The target is an ATP synthase F1 complex delta/epsilon subunit N-terminal domain-containing protein from Saganbacteria.

Target sequence: MKAFDLEIIYPGKKAFSAKIVSLVAPALDGKLGILARHAPLLSLLRKGKLEAKQADGKEISFDLDSGLLRAENNRVQVFML

Starting nanobody, numbered sequentially along the chain: QVQLQESGGGSVQAGGSLKLSCAASGRTSDIENIGWFRQAPGQDREFVATINVNGIRAYADSVKGRFTISRDNAKNTGYLQMNSLKPEDTAVYYCAASREFNADGVEDIDYWGQGTQVTVSS

Here is the predicted structure of the unmutated complex.
């Protein structure tokens, strides 16, 4: 499985960074799945759970009320609002 | 110096639930992650779960969906809710804390608790 970068960005705080192989995010009209080499994408996120999987099987998750997801250049950024 | 105190271990039957707590004291402003590792007899200490100050959680594949980690930053306390326990969950559970933002390996851990026994009988 090919890896890509995840960054979770908070106002005024150090970003969380991890290498992941898949991401599922709560977009406005349903769950949004992202894999490596994804097309460029910008999406608003609604209240829900963001989940990511790492190559060794570890699963990363967090809850959010709203956010903005930007995917490009084998990198996904989630801006916490 | 940070000190970690675990509580909540014990014995339950398979399918049961336990909630572990880990209270941190001392220079707790340096702690980015609170988490749990476990060690069964004859095995290496293995990652279970971690949560950072911003609520980002990571779980080992073997416990995802059954265990839930949380923390109370005001109390410097982490919690591990363990549901649907299986005999293979039997281990000594160690609270772990680190100053690193991403810390899910044994070598990344700065502080360890003394451990609490969890026993799940079939």
């Amino acid at each position: 499985m090919k890896a890509f970068d995840l960054e979770i960005i908070y106002p005024g705080k150090k970003a969380f960074s991890a290498k992941i192989v898949s991401l599922v995010a709560p977009a406005l009209d349903g769950k949004l799945g992202i894999l490596a080499r994804h097309a460029p994408l910008l999406s608003l996120l609604r209240k829900g759970k963001l989940e990511a999987k790492q190559a060794d099987g570890k699963e990363i998750s967090f809850d959010l009320d709203s956010g903005l997801l930007r995917a490009e250049n084998n990198r996904v950024q989630v801006f916490m609002l | 110096q940070v000190q970690l105190q675990e509580s909540g271990g014990g014995s339950v039957q398979a399918g049961g639930s336990l909630k572990l707590s880990c209270a941190a004291s001392g220079r707790t402003s340096d702690i980015e992650n609170i988490g749990w590792f476990r060690q069964a007899p004859g095995q290496d200490r293995e990652f279970v779960a971690t949560i950072n100050v911003n609520g980002i959680r990571a779980y080992a594949d073997s416990v995802k969906g059954r265990f839930t980690i949380s923390r109370d930053n005001a109390k410097n306390t982490g919690y591990l809710q363990m549901n649907s326990l299986k005999p293979e969950d039997t281990a000594v559970y160690y609270c772990a804390a680190s100053r690193e933002f991403n810390a899910d390996g044994v070598e990344d851990i700065d502080y360890w608790g003394q451990g609490t026994q969890v026993t799940v009988s079939s």

All structures and outcomes here are computed predictions, not measurements.

## Step 1: R57G/F101M

In the starting design, our first template, CDR2's Arg57 makes a backbone hydrogen bond with target Ser61, and CDR3's Phe101 rests on target Ala15 and Phe16. What happens with R57G/F101M?

Prediction: Affinity is expected to fall sharply, and no reliable binding pose emerges. Glycine may loosen the paired backbone while methionine gives up a flat ring, but the two effects cannot be separated.

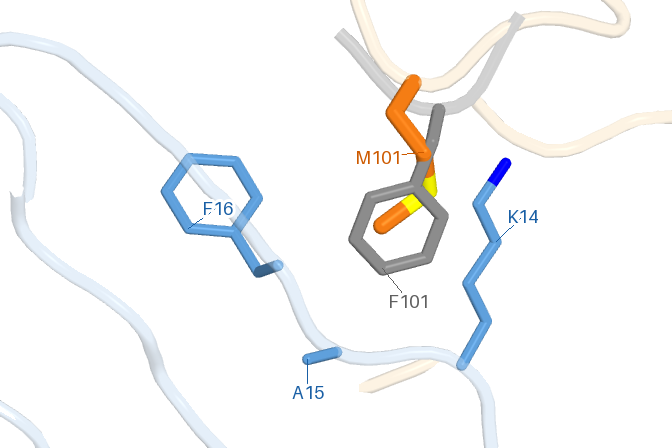
F101M near target Lys14, Ala15 and Phe16, overlaid on the template's pose, with the old side chain gray, the new one orange and target residues blue. In every panel, a dashed line is a polar contact in that particular model; a bond that most other predictions lack is treated as absent in the text.

## Step 2: R57Q/A58N

Next to Arg57, the binder's Ala58 only grazes target Glu59 and Ile60. How does the polar pair R57Q/A58N fare?

Prediction: Computed affinity drops steeply, and the model cannot place the binder with confidence. Losing arginine may matter, as may putting an amide beside the target's nonpolar Ile60.

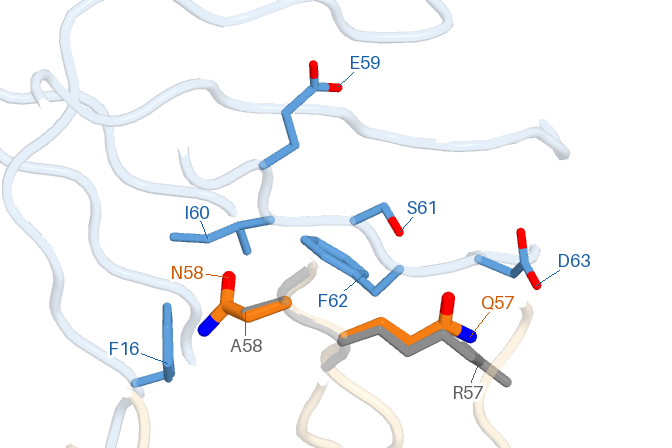
R57Q/A58N overlaid on the template's pose, near target Phe16 and Glu59 through Asp63.

## Step 3: N54F/A58I

CDR2's Asn54 lies against target Tyr10 and hydrogen-bonds to target Lys13, while Ala58 makes little contact. What does N54F/A58I do?

Prediction: The pair is expected to enhance affinity greatly, and it becomes the template. Phe54 gives up the hydrogen bond but stays against Tyr10, and Ile58 reaches target Phe16, Lys58 and Ile60. Burying more nonpolar surface probably helps, though each mutation's share is unknown.

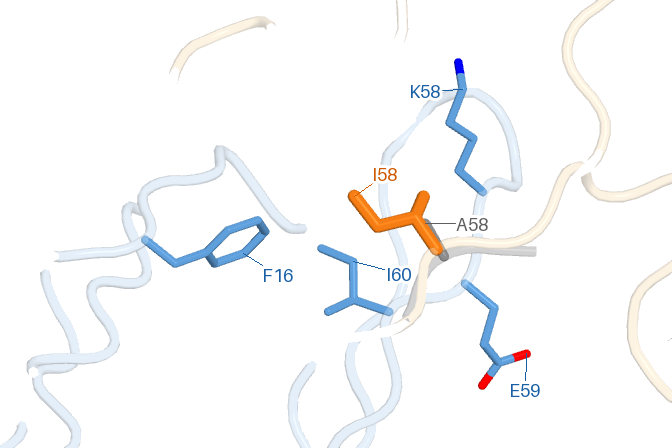
A58I with target Phe16, Lys58, Glu59 and Ile60.

## Step 4: I58E

The binder's Ile58 sits against target Phe16, Ile60 and the positively charged Lys58. What follows from placing an acid there with I58E?

Prediction: Modelled affinity falls heavily, leaving no dependable pose. Stripping water from a carboxylate beside nonpolar residues likely costs more than the nearby lysine can repay.

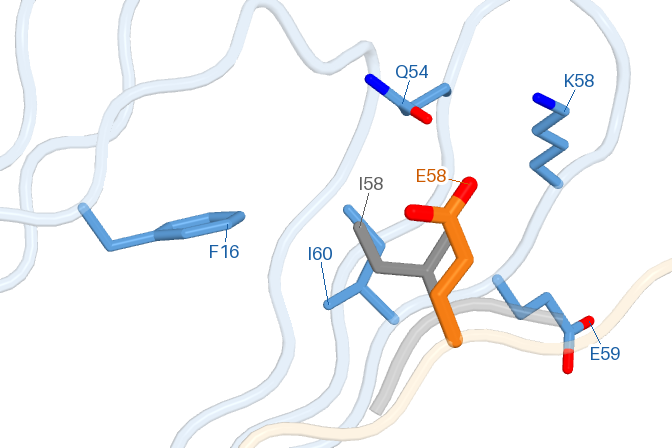
I58E with target Phe16, Gln54, Lys58, Glu59 and Ile60.

## Step 5: R57S/I58K

In this template, Arg57 adds a salt bridge with target Asp63 to its backbone bond, and Ile58 covers the patch around target Phe16. What about R57S/I58K?

Prediction: A large loss of affinity is expected, and the pose is uncertain. Serine cannot make the salt bridge, and lysine brings charge to a greasy patch beside the target's own Lys58. Either could be responsible.

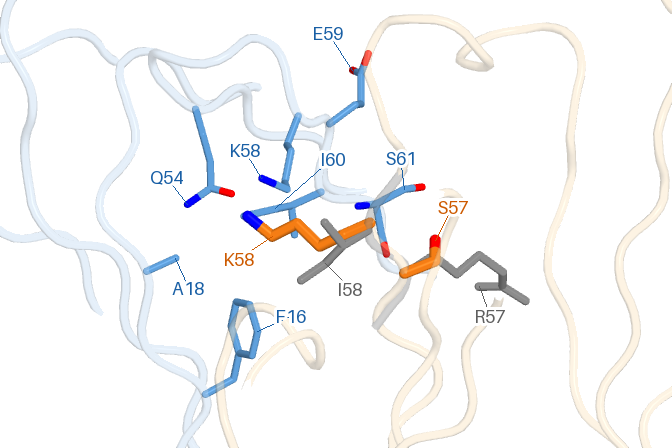
R57S/I58K overlaid on the template's pose, near target Phe16, Lys58, Ile60 and Ser61.

## Step 6: F54S/R57H

The binder's Phe54 leans on target Tyr10, and Arg57 engages target Ser61 and Asp63. How does F54S/R57H compare?

Prediction: Predicted affinity falls. Ser54 still touches Tyr10, and His57 keeps the backbone pairing and adds a hydrogen bond to Ser61's backbone. The missing salt bridge and the smaller surface offered to Tyr10 plausibly outweigh that addition.

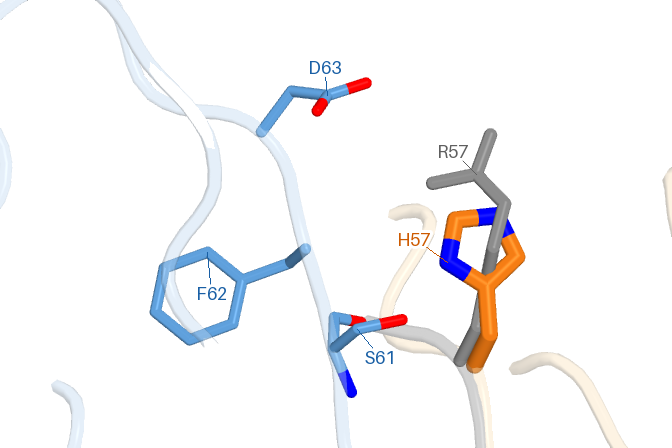
R57H with target Ser61, Phe62 and Asp63.

## Step 7: G55S/F101Y

CDR2's Gly55 brushes target Ser61 and Phe62, while Phe101 now lies on target Lys14 and Ala15. What comes of adding hydroxyl groups with G55S/F101Y?

Prediction: Computed affinity is about the same, so the template stays. Ser55 remains marginal, Tyr101 moves to target Phe16, and the binder's Ile56 loses touch with target Tyr10. Contacts seem to be rearranged without net gain.

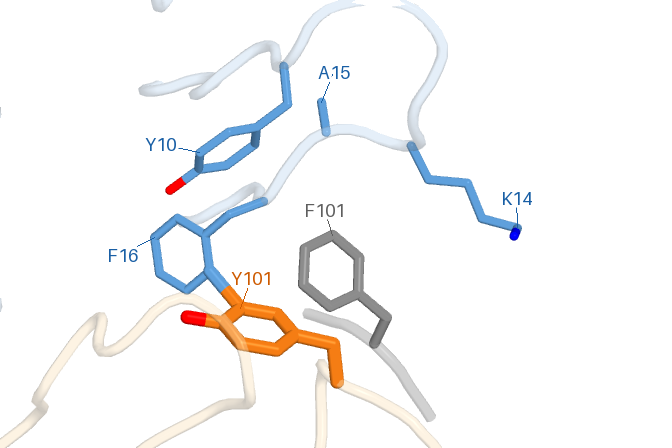
F101Y with target Tyr10, Lys14, Ala15 and Phe16.

## Step 8: R57S/I58H

Return to Arg57, bonded to target Ser61 and Asp63, and Ile58, against target Phe16, Lys58 and Ile60. Where does R57S/I58H lead?

Prediction: These mutations are expected to reduce affinity severely, and no convincing pose is found. Histidine's polar ring may be a poor substitute for isoleucine, although arginine is lost at the same time.

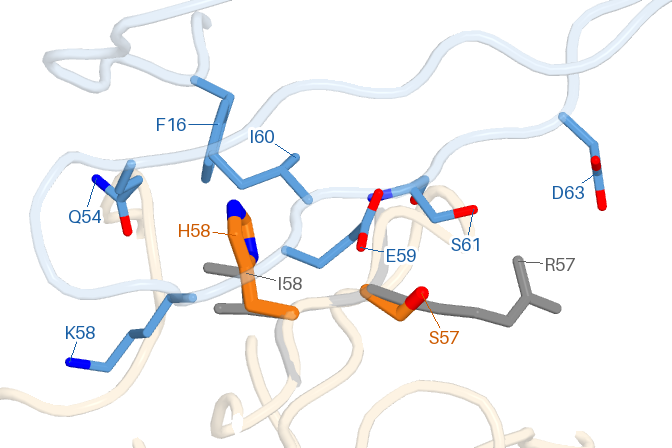
R57S/I58H overlaid on the template's pose, near target Phe16, Lys58, Ile60, Ser61 and Asp63.

## Step 9: I58T/N102F

Ile58 presses on target Phe16, Lys58 and Ile60, whereas CDR3's Asn102 only skims target Phe16 and Ser17. What is the effect of I58T/N102F?

Prediction: Modelled affinity goes down. Thr58 keeps Lys58 and Ile60 but no longer reaches Phe16. Phe102 does reach that ring, and the binder's Asp104 gains a salt bridge with target Lys58. These gains may not make up for a smaller, more polar residue at binder position 58.

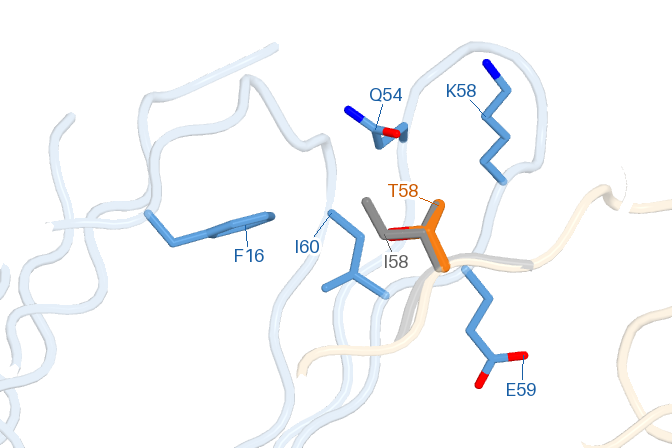
I58T with target Phe16, Gln54, Lys58, Glu59 and Ile60.

## Step 10: I56W/N102Y

CDR2's Ile56 nestles among target Ile8, Tyr10, Phe16 and Phe62, and Asn102 sits loosely by target Phe16 and Ser17. How do the aromatics of I56W/N102Y fare?

Prediction: Expected affinity plunges, and the binder has no well-defined pose. Tryptophan is probably too bulky for the hollow that isoleucine fills, though Tyr102 may contribute.

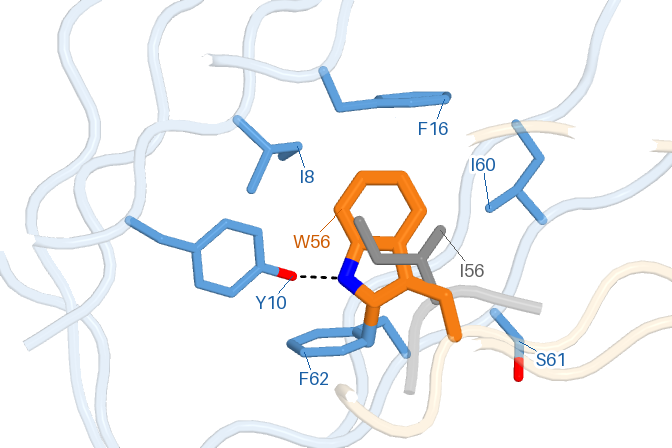
I56W with target Ile8, Tyr10, Phe16 and Phe62.

## Step 11: F54Y/I56V

Phe54 rests on target Tyr10, beside the hydrophobic cluster around Ile56. What does F54Y/I56V change?

Prediction: Predicted affinity holds roughly steady, and the template is kept. Tyr54 touches target Tyr10 and Lys13, while Val56 retains target Phe16 and Phe62 but loses Ile8 and Tyr10. Both mutations may be mild, or a gain may offset a loss.

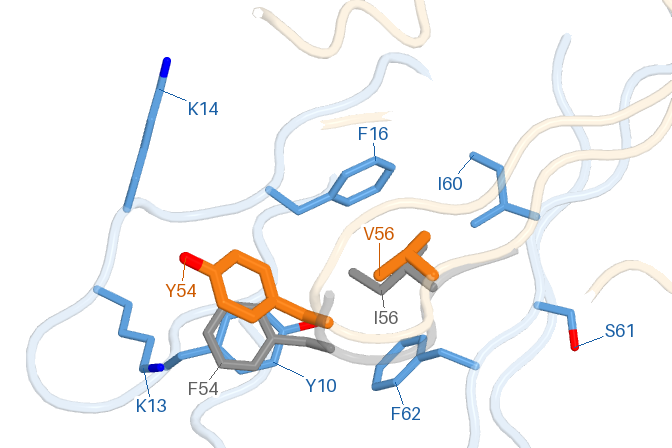
F54Y/I56V with target Tyr10, Lys13, Phe16 and Phe62.

## Step 12: F54T/R57Y

Again the binder's Phe54 meets target Tyr10, and Arg57 meets target Ser61 and Asp63. What should we expect from F54T/R57Y?

Prediction: Computed affinity falls a long way, and the pose shifts. Thr54 hydrogen-bonds to Tyr10, Tyr57 keeps the backbone pairing and hydrogen-bonds to Asp63, and CDR3 picks up contacts. However, the salt bridge to Asp63 goes, Ile56 leaves target Tyr10, Ile58 leaves target Phe16, and framework Phe47 leaves target Lys58. The new bonds apparently cannot replace what is lost.

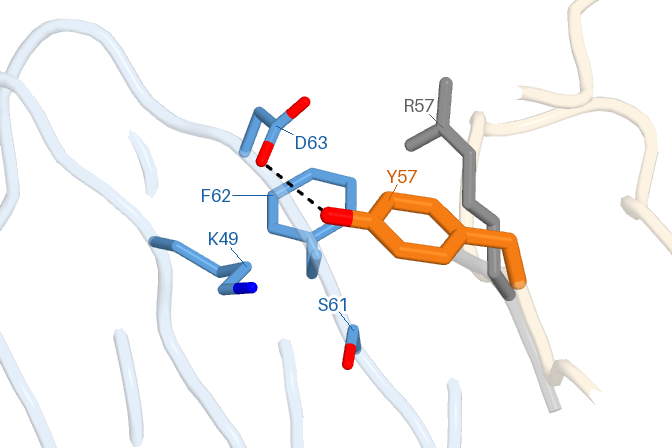
R57Y with target Lys49, Ser61, Phe62 and Asp63.

## Step 13: Y59N/V106I

CDR2's Tyr59 pairs its backbone with that of target Glu59, and CDR3's Val106 has no lasting contact with the target. What happens with Y59N/V106I?

Prediction: Predicted affinity rises, and this becomes the template. Asn59 keeps the backbone bond, and Ile106 stays off the target. The new contacts come from the binder's Asp104, which settles against target Lys58 with a salt bridge and a backbone hydrogen bond. Either mutation might help indirectly by repositioning CDR3.

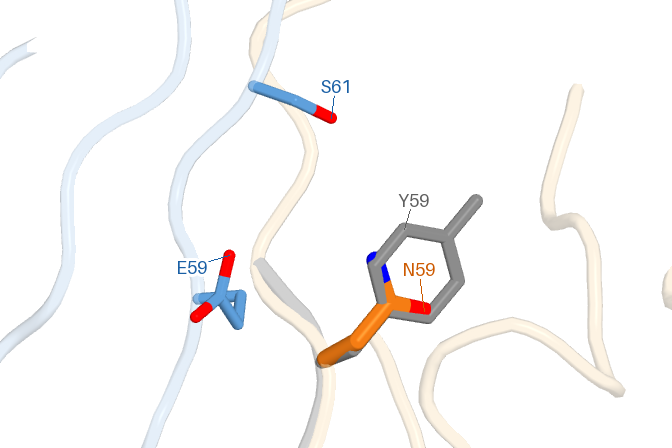
Y59N with target Glu59 and Ser61.

## Step 14: N33T

Asn33, in CDR1, makes no consistent contact with the target. What does N33T do?

Prediction: This mutation is expected to enhance affinity and joins the template. Thr33 also stays off the target, but Asp104 gains a hydrogen bond to target Gln54, while Phe101 lets go of target Ala15 and Phe16. Threonine may alter how CDR3 sits, though the contacts alone do not establish the cause.

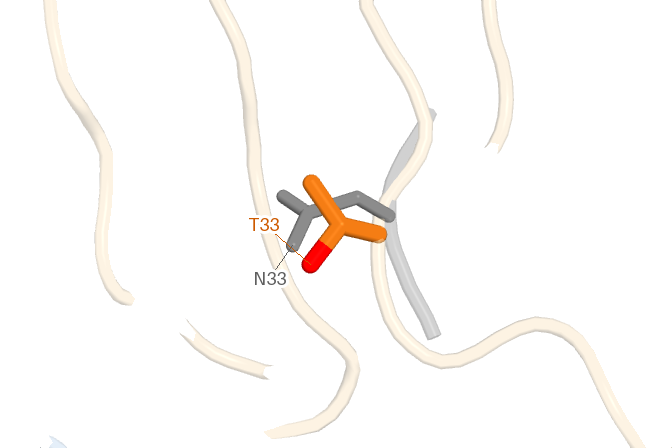
N33T, with no target residue close enough to be drawn.

## Step 15: I58F

The binder's Ile58 now contacts target Phe16 and Lys58. How does another hydrophobic side chain, introduced by I58F, compare?

Prediction: Modelled affinity drops sharply. Phe58 touches target Phe16 and Ile60 but not Lys58, and Asp104 loses its bond to target Gln54, although Arg57 regains a salt bridge with target Asp63. Shape seems to matter as well as hydrophobicity: a broad, rigid ring may fit poorly where a branched chain fits well.

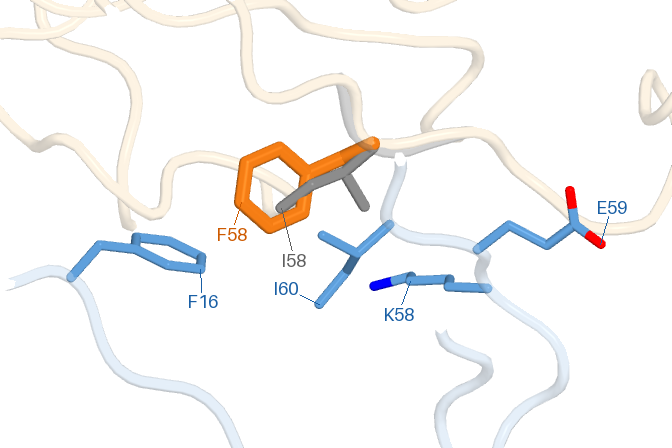
I58F with target Phe16, Lys58, Glu59 and Ile60.

## Step 16: E32W/N52Y

CDR1's Glu32 has no regular target partner, and CDR2's Asn52 just grazes target Phe16. What results from E32W/N52Y?

Prediction: Expected affinity declines. Trp32 reaches target Lys14, Ile106 reaches target Lys58 and Arg57 bridges to target Asp63, but Tyr52 finds no stable contact. Asn102 loses its hold on target Phe16 and Ser17, and Asp104 loses its backbone bond to Lys58. The added bulk may displace CDR3.

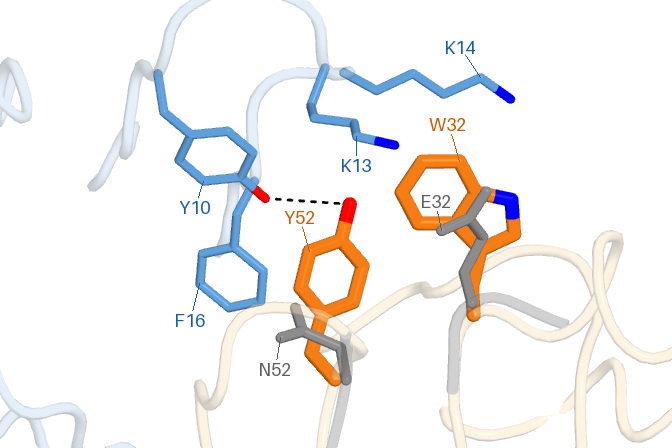
E32W/N52Y with target Tyr10, Lys13, Lys14 and Phe16.

## Step 17: N52L/F54Y

Asn52 sits at the fringe of target Phe16, and Phe54 now lies on target Tyr10 and Lys14. Which way does N52L/F54Y go?

Prediction: Computed affinity falls. Leu52 and Phe101 both engage Phe16, Tyr54 trades Lys14 for target Lys13, and Arg57 bridges to target Asp63. Yet Asn102 comes off Phe16, and Asp104 loses its hydrogen bonds to target Gln54 and Lys58. Since Tyr54 seemed tolerable in step 11, crowding by Leu52 is the likelier cause, though it is not isolated.

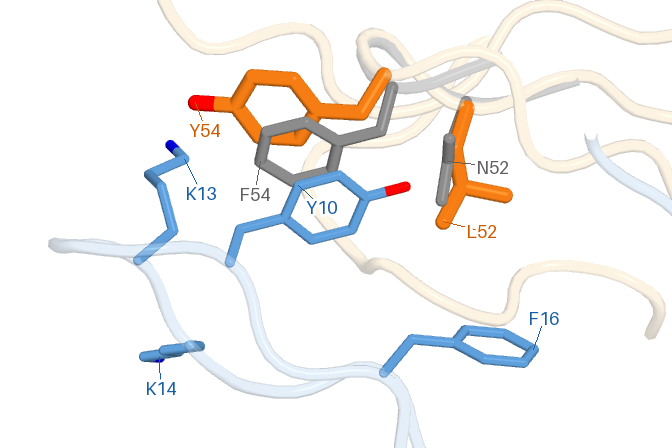
N52L/F54Y with target Tyr10, Lys13, Lys14 and Phe16.

## Step 18: N59E

The binder's Asn59 makes a backbone hydrogen bond with target Glu59. What if N59E places one glutamate opposite another?

Prediction: Predicted affinity is essentially unchanged, so Asn59 stays. The backbone bond survives, as it does with tyrosine and asparagine, suggesting that this contact depends little on the side chain.

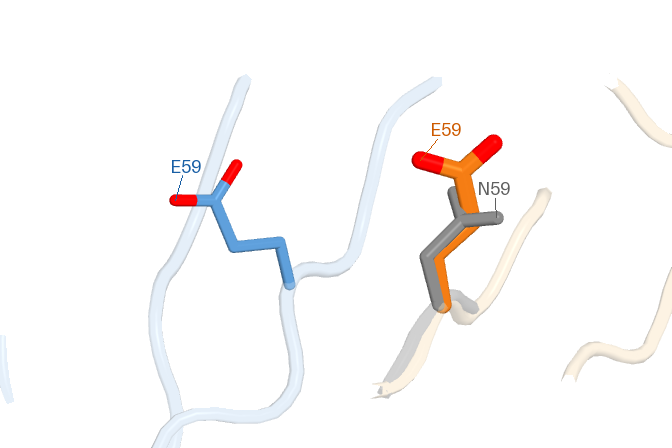
N59E with target Glu59.

## Step 19: N102Y/D104E

Asn102 lies on target Phe16 and hydrogen-bonds to the backbone of target Ser17. Asp104 bonds to target Gln54 and holds target Lys58 through packing, a backbone bond and a salt bridge. What does N102Y/D104E bring?

Prediction: The pair is expected to reduce affinity. Tyr102 still touches Phe16 and Glu104 still touches Lys58, but their hydrogen bonds and salt bridge vanish. Glutamate preserves the charge, so side-chain length and geometry probably matter here.

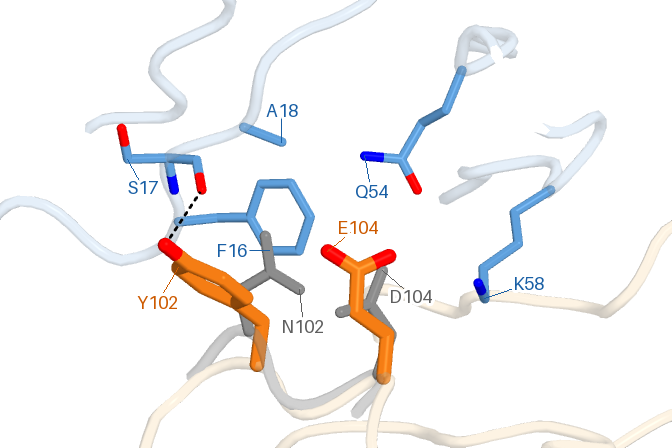
N102Y/D104E with target Phe16, Ser17, Gln54 and Lys58.

## What the predictions favor

The best design is the template from step 14, carrying N33T/N54F/A58I/Y59N/V106I. Its interface is confidently modelled, and its predicted affinity is far above that of the start.

Final sequence: QVQLQESGGGSVQAGGSLKLSCAASGRTSDIETIGWFRQAPGQDREFVATINVFGIRINADSVKGRFTISRDNAKNTGYLQMNSLKPEDTAVYYCAASREFNADGIEDIDYWGQGTQVTVSS

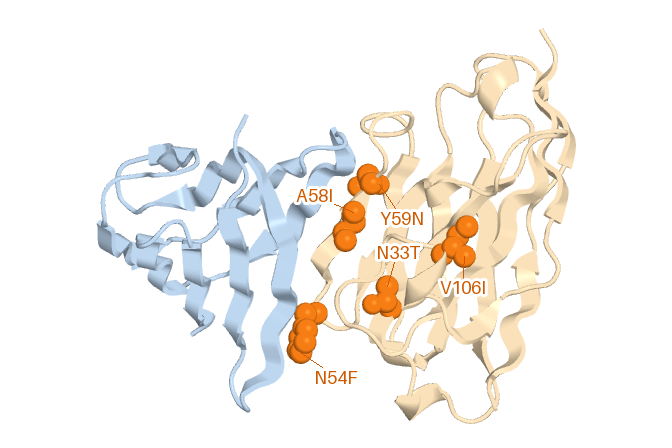
The final complex, with the target pale blue, the binder pale orange and side chains that differ from the start as orange spheres.

The predictions favor a CDR2 that pairs its backbone with the target's strand at Glu59 and Ser61 while covering the neighboring hydrophobic surface. Binder position 56 suits a branched aliphatic residue among target Ile8, Tyr10, Phe16 and Phe62, and position 58 suits isoleucine against target Phe16 and Lys58. Position 54 favors an aromatic ring on target Tyr10. Arg57 is worth keeping, although its salt bridge comes and goes and it is never mutated alone. Position 59 is more permissive.

In CDR3, the models favor short polar side chains: Asn102 at target Phe16 and Ser17, and Asp104 at target Gln54 and Lys58. Phe101 adds packing on target Lys14, as framework Phe47 does on target Lys58. Residues outside the interface, such as Thr33, may help position these contacts.

The predictions argue against charged, polar or aromatic residues at binder position 58 and, less certainly because the mutations come in pairs, against extra bulk at 52, 56, 102 and 104. Above all, they discourage gaining a new contact at the expense of CDR2's packing or CDR3's hydrogen bonds.